A loop tryptophan was the most distinctive residue of the site on this target, a nucleotidyltransferase family protein from Propionibacteriales. It lay among other aromatic residues, with a lysine-bearing loop and strand nearby and a second tryptophan on a helix. The binder was a helical minibinder of 90 residues.

Target sequence: MVRRSDLELVRYVVGRLEDAGVRAWVFGGWAAELLGLSAPRAHGDVDLLYPADDFGAVDGFLARGDVQEIEAKRFPHKRAFEVDGVMVELFLVQADEAGLFTDFWGVARHDWPADVFEVEAGGLRVASARAVTGYRAGWDELQAKLQGRRSG

Starting binder sequence: MREEDREIFEKFFEFLEEDSGGESLNEAFARFFKFIKKNFPGISSSDLLLIARVLDNSGDPEEFRESLERLSPEFLALFARIVRSYLESQ

Here is the predicted structure of the unmutated complex.
């Protein structure tokens, strides 16, 4: 049975990361709910954005052994660990002259809006509405293309 | 999704998880992307990003399968062709 996350767990995880010097912004399904972009619902994973040059501080936190790292998801742009049966994922957000981005394996770049890290909601740092909807649009555009093809 | 494409994606996932040389999943994906850049140089950046996002979600076989089921037939055909070519080159 996959454990569902609740807001108390989200606050706990963000707090543990903050204590280790890791500032993270809530993303994904929790961000959508906290920003009012979706109705309250059950969430599985906790998705976070992590603005940094690299995962050095996160790797230091994981090396303490307080949480179980999910090594299969150890990617250049991602770290993942488990808390109380819930997967927590951090996406690295880097910066260059063109802006803020996540670079999947150095081959595929997703650009974040400039306001991605400007929002708080519910006492938490939360990715902006533009960041949440922009990332979801990749999937939504694919679905719209499929529906448009069927309609046309 | 076509059954033959489902079968090739299942073989792909099996191949990536095989612990024959101590290769991590990250290393397997990096090698796959290198193959794409060499053998499919005309791939659009949006298609490549969508492949990357699908693989980013694939640390769990069920998540991978669910991701594939949400994709358009046209993209799945491209992705399946790439995967088939990759597996044949191995």
């Amino acid at each position: 049975m996959v454990r569902r996350s609740d807001l108390e767990l989200v606050r706990y995880v963000v707090g543990r990361l903050e204590d280790a010097g890791v500032r993270a912004w809530v993303f994904g399904g929790w961000a959508a709910e906290l920003l009012g972009l979706s109705a309250p619902r059950a969430h599985g994973d906790v998705d976070l954005l992590y603005p940094a040059d690299d995962f050095g501080a996160v790797d230091g936190f994981l090396a303490r052994g307080d949480v179980q790292e999910i090594e299969a998801k150890r990617f250049p742009h991602k770290r993942a660990f488990e808390v109380d049966g819930v997967m927590v994922e951090l996406f690295l957000v880097q910066a260059d002259e063109a802006g803020l981005f996540t670079d999947f394996w150095g081959v595929a770049r997703h650009d974040w809006p400039a306001d991605v890290f400007e929002v708080e909601a519910g006492g938490l740092r939360v990715a902006s509405a533009r960041a949440v909807t922009g990332y979801r649009a990749g999937w939504d555009e694919l679905q719209a293309k499929l529906q448009g093809r069927r309609s046309g | 999704m076509r059954e033959e494409d489902r079968e090739i994606f299942e073989k792909f996932f099996e191949f990536l998880e095989e612990d024959s040389g101590g290769e991590s999943l990250n290393e397997a994906f990096a090698r796959f992307f290198k193959f794409i850049k060499k053998n499919f140089p005309g791939i659009s950046s949006s298609d490549l990003l969508l492949i990357a996002r699908v693989l980013d979600n694939s640390g769990d076989p069920e998540e991978f399968r669910e991701s594939l089921e949400r994709l358009s037939p046209e993209f799945l055909a491209l992705f399946a062709r790439i995967v088939r070519s990759y597996l044949e080159s191995q």

All structures and outcomes described here came from computational modelling of the interface, and none was measured in a laboratory.

In the starting model, binder helix 2 lay against target F75, W105 and V107, while helix 3 ran across target F104, W105, Y135 and W139. Each variant was built on, and compared with, the best design so far, termed the baseline.

F33M replaced a phenylalanine in binder helix 2 that rested on target W105 and V107. The variant was predicted to bind more tightly than the starting design. M33 kept only the V107 contact. Binder A30 now met W105 and binder K37 met V107, while binder A52 and D56 drew away from W105. Exchanging a rigid ring for a flexible side chain may have let helix 2 settle more closely against the target. F33M became the baseline.

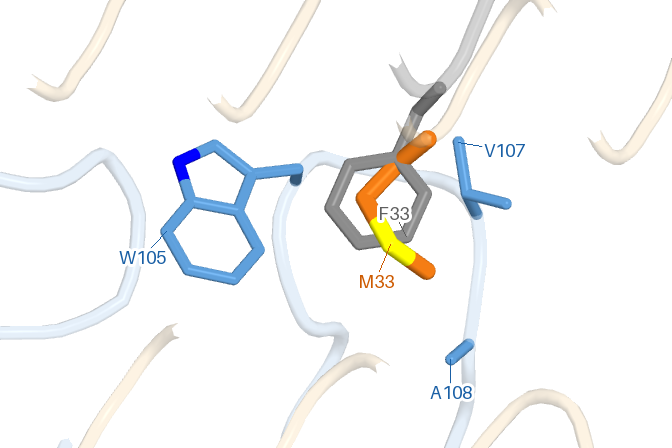
F33M beside target W105, V107 and A108, with the old side chain in gray, the new one in orange and target residues in blue. The close-ups each come from a single predicted structure, whose polar contacts are dashed; the text counts only contacts that most of the models share.

N26A+F29I altered binder helix 2, where N26 and F29 both lay against target F75, N26 hydrogen-bonded to target W105, and F29 packed on that tryptophan. Relative to the baseline, computed binding deteriorated sharply. A26 still touched F75 but could not form the hydrogen bond, and I29 reached only W105. Binder A30 lost W105, and binder L48 lost target V107. The missing polar group and aromatic ring could each have contributed, but their effects were not separated. Neither mutation was kept.

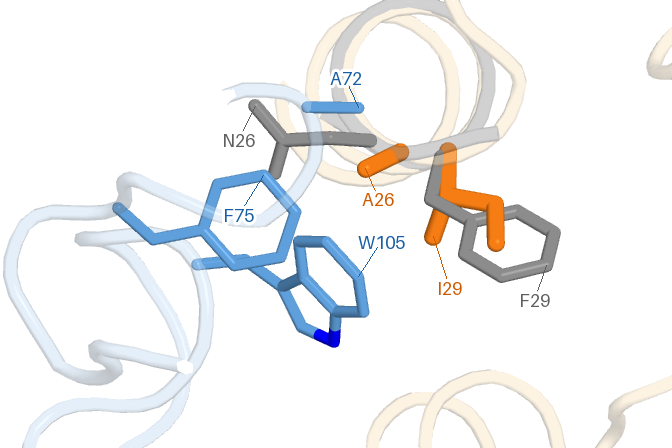
N26A+F29I near target A72, F75 and W105, with the old binder superposed on the new pose.

N26D+L71I changed the same asparagine, along with a binder loop leucine that packed on target W139. This form was modelled to grip the target about as tightly as the baseline, which was retained. D26 preserved the W105 hydrogen bond and packed on target F75 and P76, and binder S24 gained a hydrogen bond to the backbone of target R74. I71 only grazed target W139 and Q143. Aspartate resembles asparagine in size and also accepts hydrogen bonds, which probably allowed it to fill the same role.

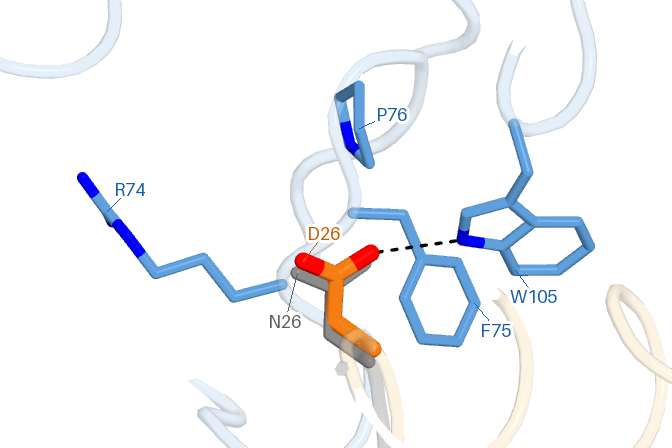
N26D with target R74, F75, P76 and W105.

L48I+E63D combined conservative substitutions at binder L48, in helix 3 against target V107, and binder E63, in helix 4 and only brushing target K73. With both applied, predicted binding stayed flat. I48 shifted to target A108, and the shorter D63 had no persistent contact. One hydrophobic contact appeared to stand in for another, while E63 had little to lose. The baseline was unchanged.

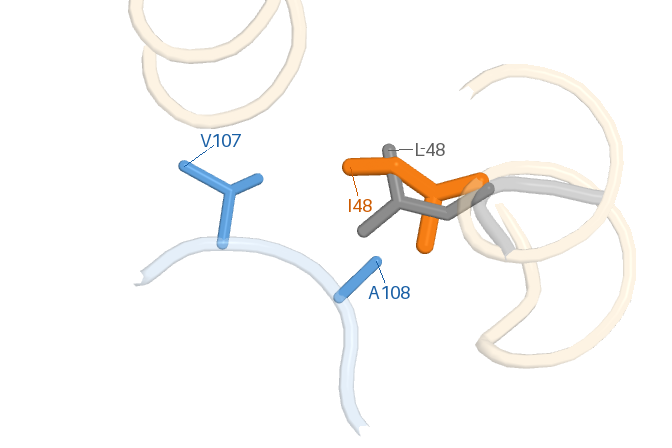
L48I next to target V107 and A108.

A30L+L55V enlarged a side chain in binder helix 2 and shortened one in helix 3, both of which had packed on target W105. Against the target, this form performed far worse than the baseline in the prediction. The complex could not be placed with confidence, so no new contacts could be assigned. Crowding at position 30 or lost packing at position 55 might have disturbed the fit around the tryptophan. The pair was discarded.

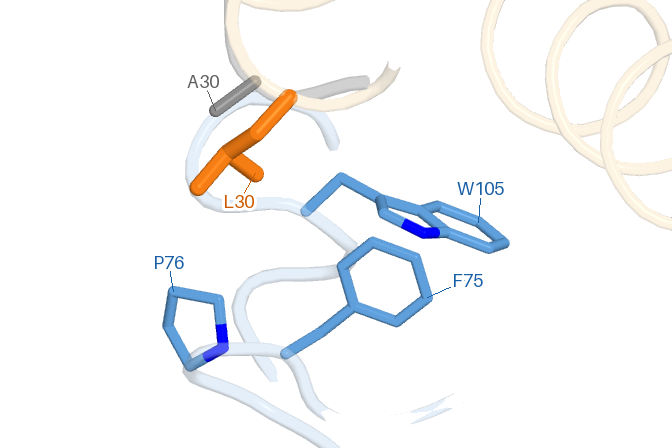
A30L in the vicinity of target F75, P76 and W105.

L50G+N57R fell in binder helix 3, where L50 packed on target W139 and L142, and N57 made only glancing contact with target K73. The computed call was a gain in binding. G50 scarcely reached L142, whereas R57 lay against W139 and formed a backbone hydrogen bond to K73. Further along the binder, S72 made a backbone-to-backbone hydrogen bond with target L142, binder F75 packed on that leucine, and binder P73 met target L146. Removing the leucine side chain may have made room for this segment, while the long arginine offered W139 another partner. Neither mutation was tested alone, so the credit belonged to the pair. F33M+L50G+N57R became the baseline.

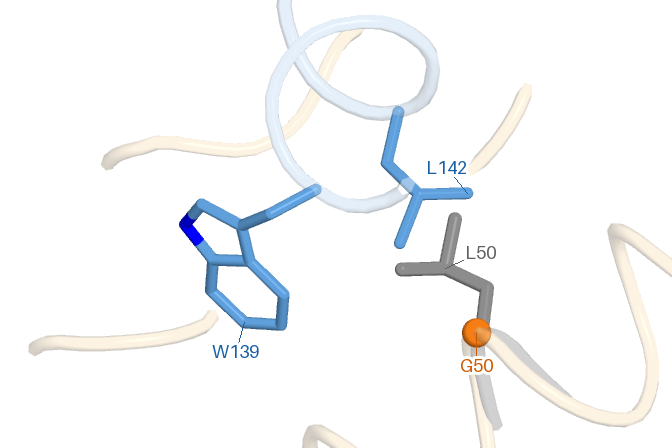
L50G beside target W139 and L142.

A30N, on its own, replaced the small helix 2 residue of the binder that sat against target W105. The variant was expected to bind far less tightly than the baseline and was not kept. The model gave no reliable placement for the complex. Together with A30L+L55V, this suggested that the position suited a small side chain better than a larger one, whether polar or hydrophobic.

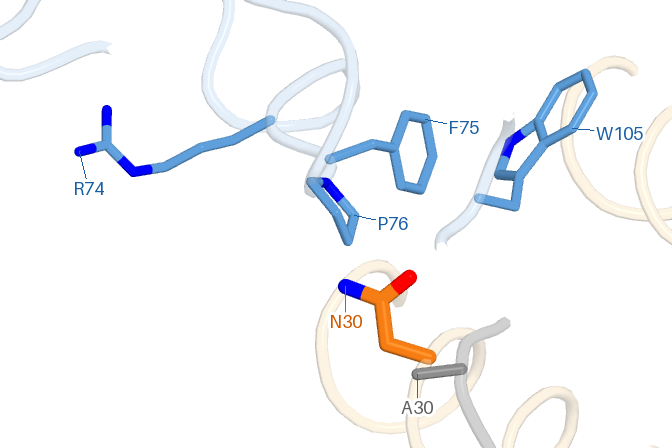
A30N near target R74, F75, P76 and W105.

D56S removed a charge from binder helix 3. D56 had formed a salt bridge and a backbone hydrogen bond with target K78, hydrogen-bonded to target H77, and packed on target F91 and F104. Predicted binding persisted essentially unchanged. S56 gave up the salt bridge and F91, but hydrogen-bonded to both H77 and K78 and kept the backbone bond and the F104 contact. Elsewhere, binder M33 gained target W105, L48 gained target A108, and S72 gained target K145. A small polar group thus seemed sufficient here, even without a charge. The baseline retained D56.

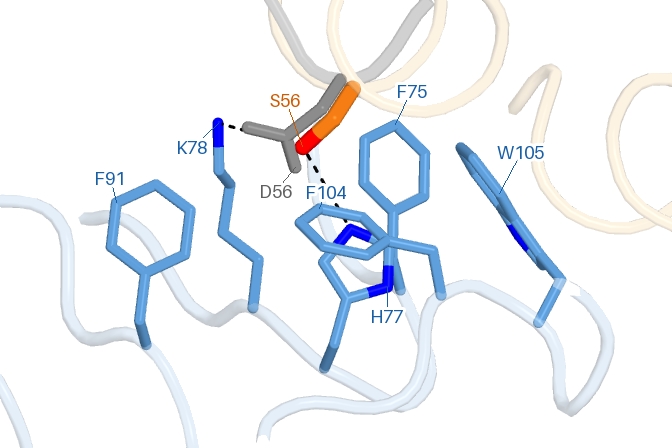
D56S among target F75, H77, K78, F91, F104 and W105.

S46E+R53Q changed binder S46, which had no lasting target contact, and binder R53, also in helix 3. R53 had packed on target F104, Y135 and W139 and hydrogen-bonded to both the side chain and backbone of Y135. This form was modelled to hold the target much more weakly and was set aside. E46 formed a salt bridge with target R136, but Q53 retained only packing on Y135. Binder L48, S72 and P73 also lost their respective contacts with target V107, L142 and L146. Glutamine lacks the reach and the flat, charged end that suit arginine to aromatic surroundings, although this variant could not show which mutation was responsible.

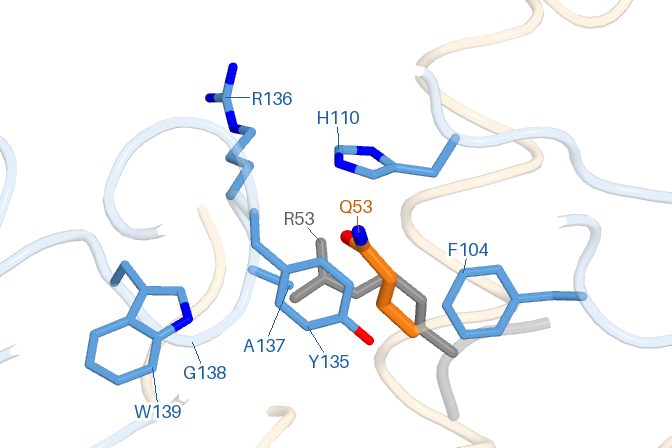
R53Q with target F104, Y135, R136 and W139.

S46E was then made alone, at the same helix 3 serine that lacked a steady target partner. With this single change, predicted binding fell steeply, and the mutation was rejected. E46 found no stable partner either, and the only contact lost was between binder L48 and target V107. The contacts did not explain so large an effect. The result did mean that the preceding loss could not be assigned to R53Q.

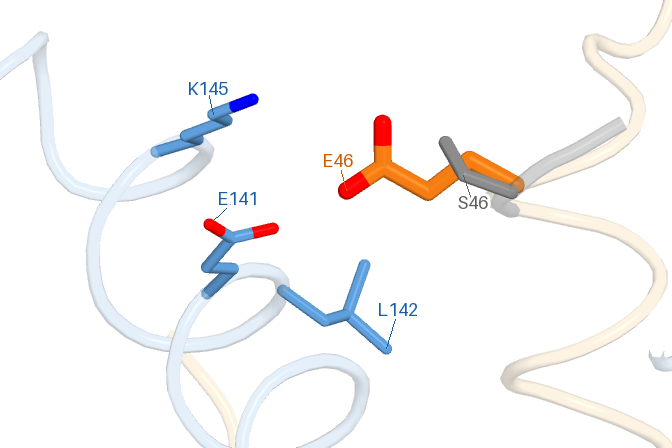
S46E near target E141, L142 and K145.

N26S+S46E paired that glutamate with a shorter residue at binder position 26, where asparagine had packed on target F75 and hydrogen-bonded to target W105. In the model, this form performed far worse than the baseline and was not adopted. S26 stayed on F75 but bonded to the backbone of target R74 instead of W105. E46 lay near the like-charged target E141, and the binder's L48, S72 and P73 contacts were lost again. S46E was common to these large losses although its surroundings differed in each, so charge repulsion was not a general explanation. The effect of N26S remained unresolved.

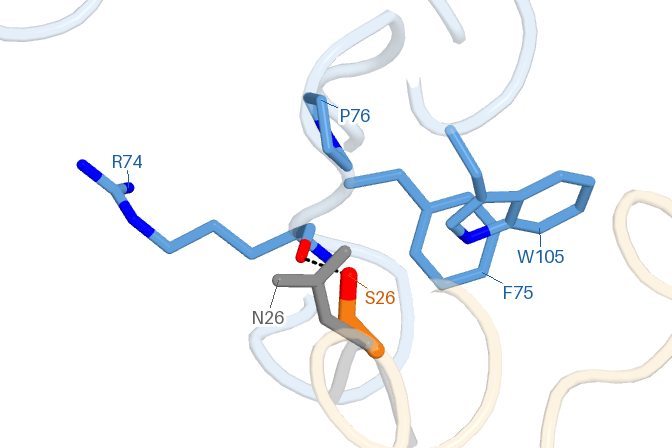
N26S with target R74, F75, P76 and W105.

V54R put a long, charged side chain in place of a helix 3 valine of the binder that packed on target W139. The computed call was a large drop in binding, so V54 stayed. R54 hydrogen-bonded to target Q143 but no longer packed on W139. Binder S72 and P73 lost their contacts with target L142 and L146, and binder L48 lost target V107. The new hydrogen bond apparently did not make up for a compact hydrophobic contact, and the bulkier residue may have displaced the segment around S72.

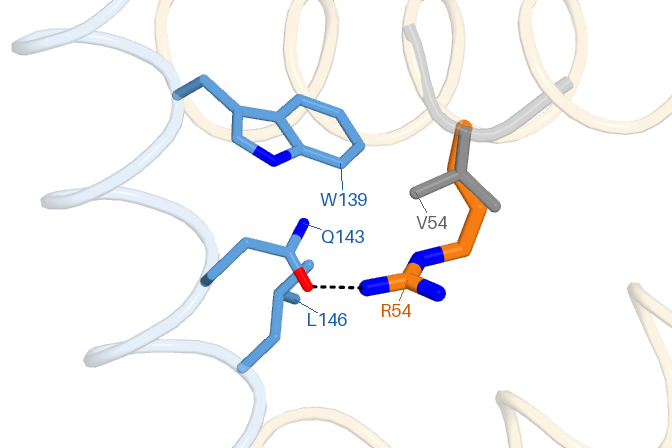
V54R beside target W139, Q143 and L146.

F29I+A30N changed neighbours in binder helix 2, both of which had touched target W105, with F29 also lying on target F75. The variant was predicted to bind less tightly than the baseline and was dropped. I29 kept both aromatic partners, but N30 only skimmed W105. Binder D56 lost its backbone hydrogen bond to target K78, and binder L48 and P73 lost their packing. The result again fitted a preference for alanine at position 30. The loss was milder than with A30N alone, for reasons the contacts did not reveal.

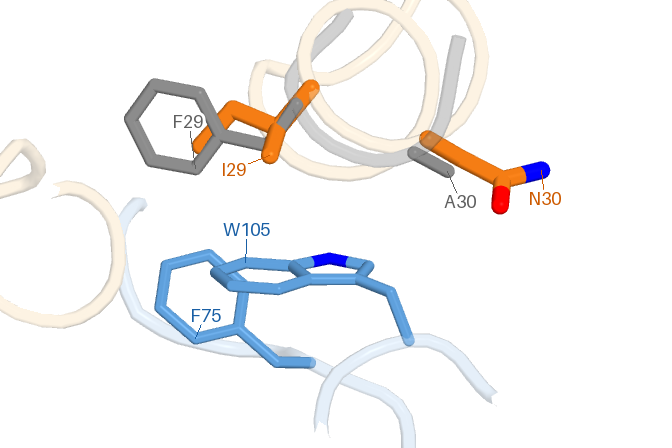
F29I+A30N beside target F75 and W105.

P73V replaced a proline in binder helix 5 that rested on target L146. Relative to the baseline, modelled binding remained about the same. V73 made no persistent contact, binder L49 lost target R109, and binder M33 gained target W105. The proline's contact at the edge of the site therefore appeared dispensable. The baseline stood.

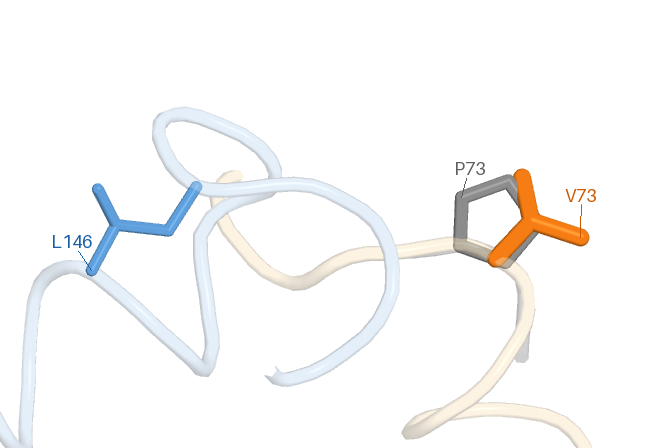
P73V next to target L146.

A30N+R70E combined the replacement of binder A30, against target W105, with a charge reversal in helix 4, where binder R70 lightly touched target W139 and Q143. This form was predicted to grip the target far less tightly and was not kept. N30 did pack on W105, and E70 made a backbone-to-backbone hydrogen bond with target A144, but binder L48 and P73 lost target V107 and L146. A30N alone had produced a similarly large loss, so nothing could be concluded about R70E.

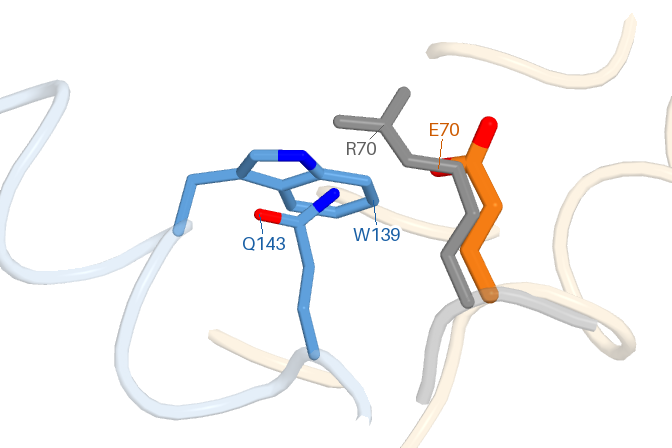
R70E near target W139 and Q143.

A52F introduced an aromatic ring into binder helix 3, at an alanine that packed on target F104. With it, computed binding dropped markedly. The binder shifted, and F52 lay on target W105 instead. Binder N26 lost its hydrogen bond to W105, A30 lost its packing there, and K37 left target V107. New contacts, including a hydrogen bond from binder S46 to target K145, did not compensate. The ring was probably too large for the space and pushed helix 2 out of position. The alanine was retained.

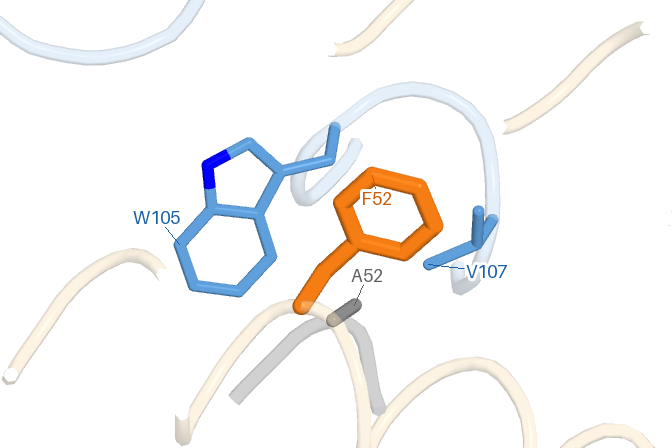
A52F near target W105 and V107, with the old binder superposed on the new pose.

A52M+R70S placed a flexible side chain at the same alanine against target F104, and shortened binder R70, which had brushed target W139 and Q143. Against the target, this form performed far worse in the prediction and was rejected. M52 packed on target F104, W105 and A108, while S70 stayed marginal to W139. The binder shifted again, losing the N26 hydrogen bond and A30 packing at W105, as well as the contact between binder F29 and target F75. A contribution from R70S could not be excluded, but the resemblance to A52F pointed to excess bulk at position 52.

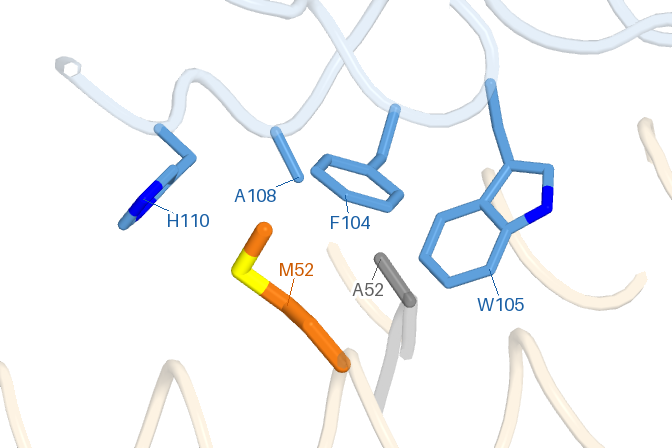
A52M with target F104, W105, A108 and H110.

The best design overall was F33M+L50G+N57R, which had a confidently modelled interface and was predicted to bind more tightly than the starting design.

Final binder sequence: MREEDREIFEKFFEFLEEDSGGESLNEAFARFMKFIKKNFPGISSSDLLGIARVLDRSGDPEEFRESLERLSPEFLALFARIVRSYLESQ

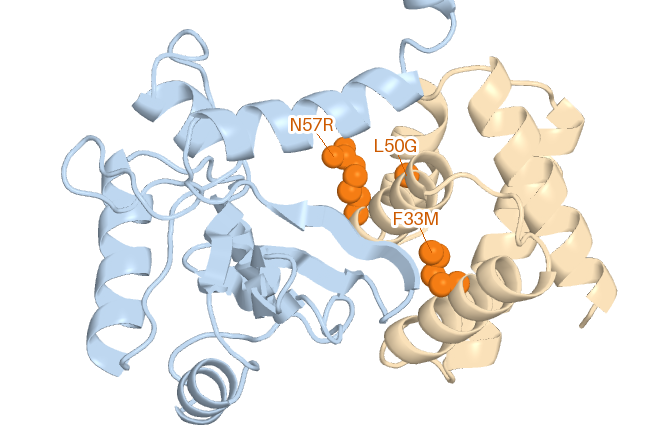
The whole final complex, with the target in pale blue, the binder in pale orange and side chains that differ from the start as orange spheres.

Taken together, the predictions favored a close fit around target W105 and its neighbours F75, F104 and V107. Binder positions 30 and 52 were best left as alanine, and methionine was preferred to phenylalanine at 33. The models retained a hydrogen-bonding asparagine or aspartate at 26 and hydrophobic packing from F29, L49 and L55, although these were not tested individually. Toward target H77 and K78, position 56 accepted a small polar residue with or without charge.

Around target Y135, W139 and L142, the predictions favored a compact hydrophobic residue at binder position 54 and the combination of G50 with R57. R53 spanned the aromatic residues there, but its contribution was never isolated. Positions 48, 63, 71 and 73 tolerated the substitutions tried. The changes to avoid were added bulk at 30 or 52, arginine at 54 and glutamate at 46, even where they offered a new contact.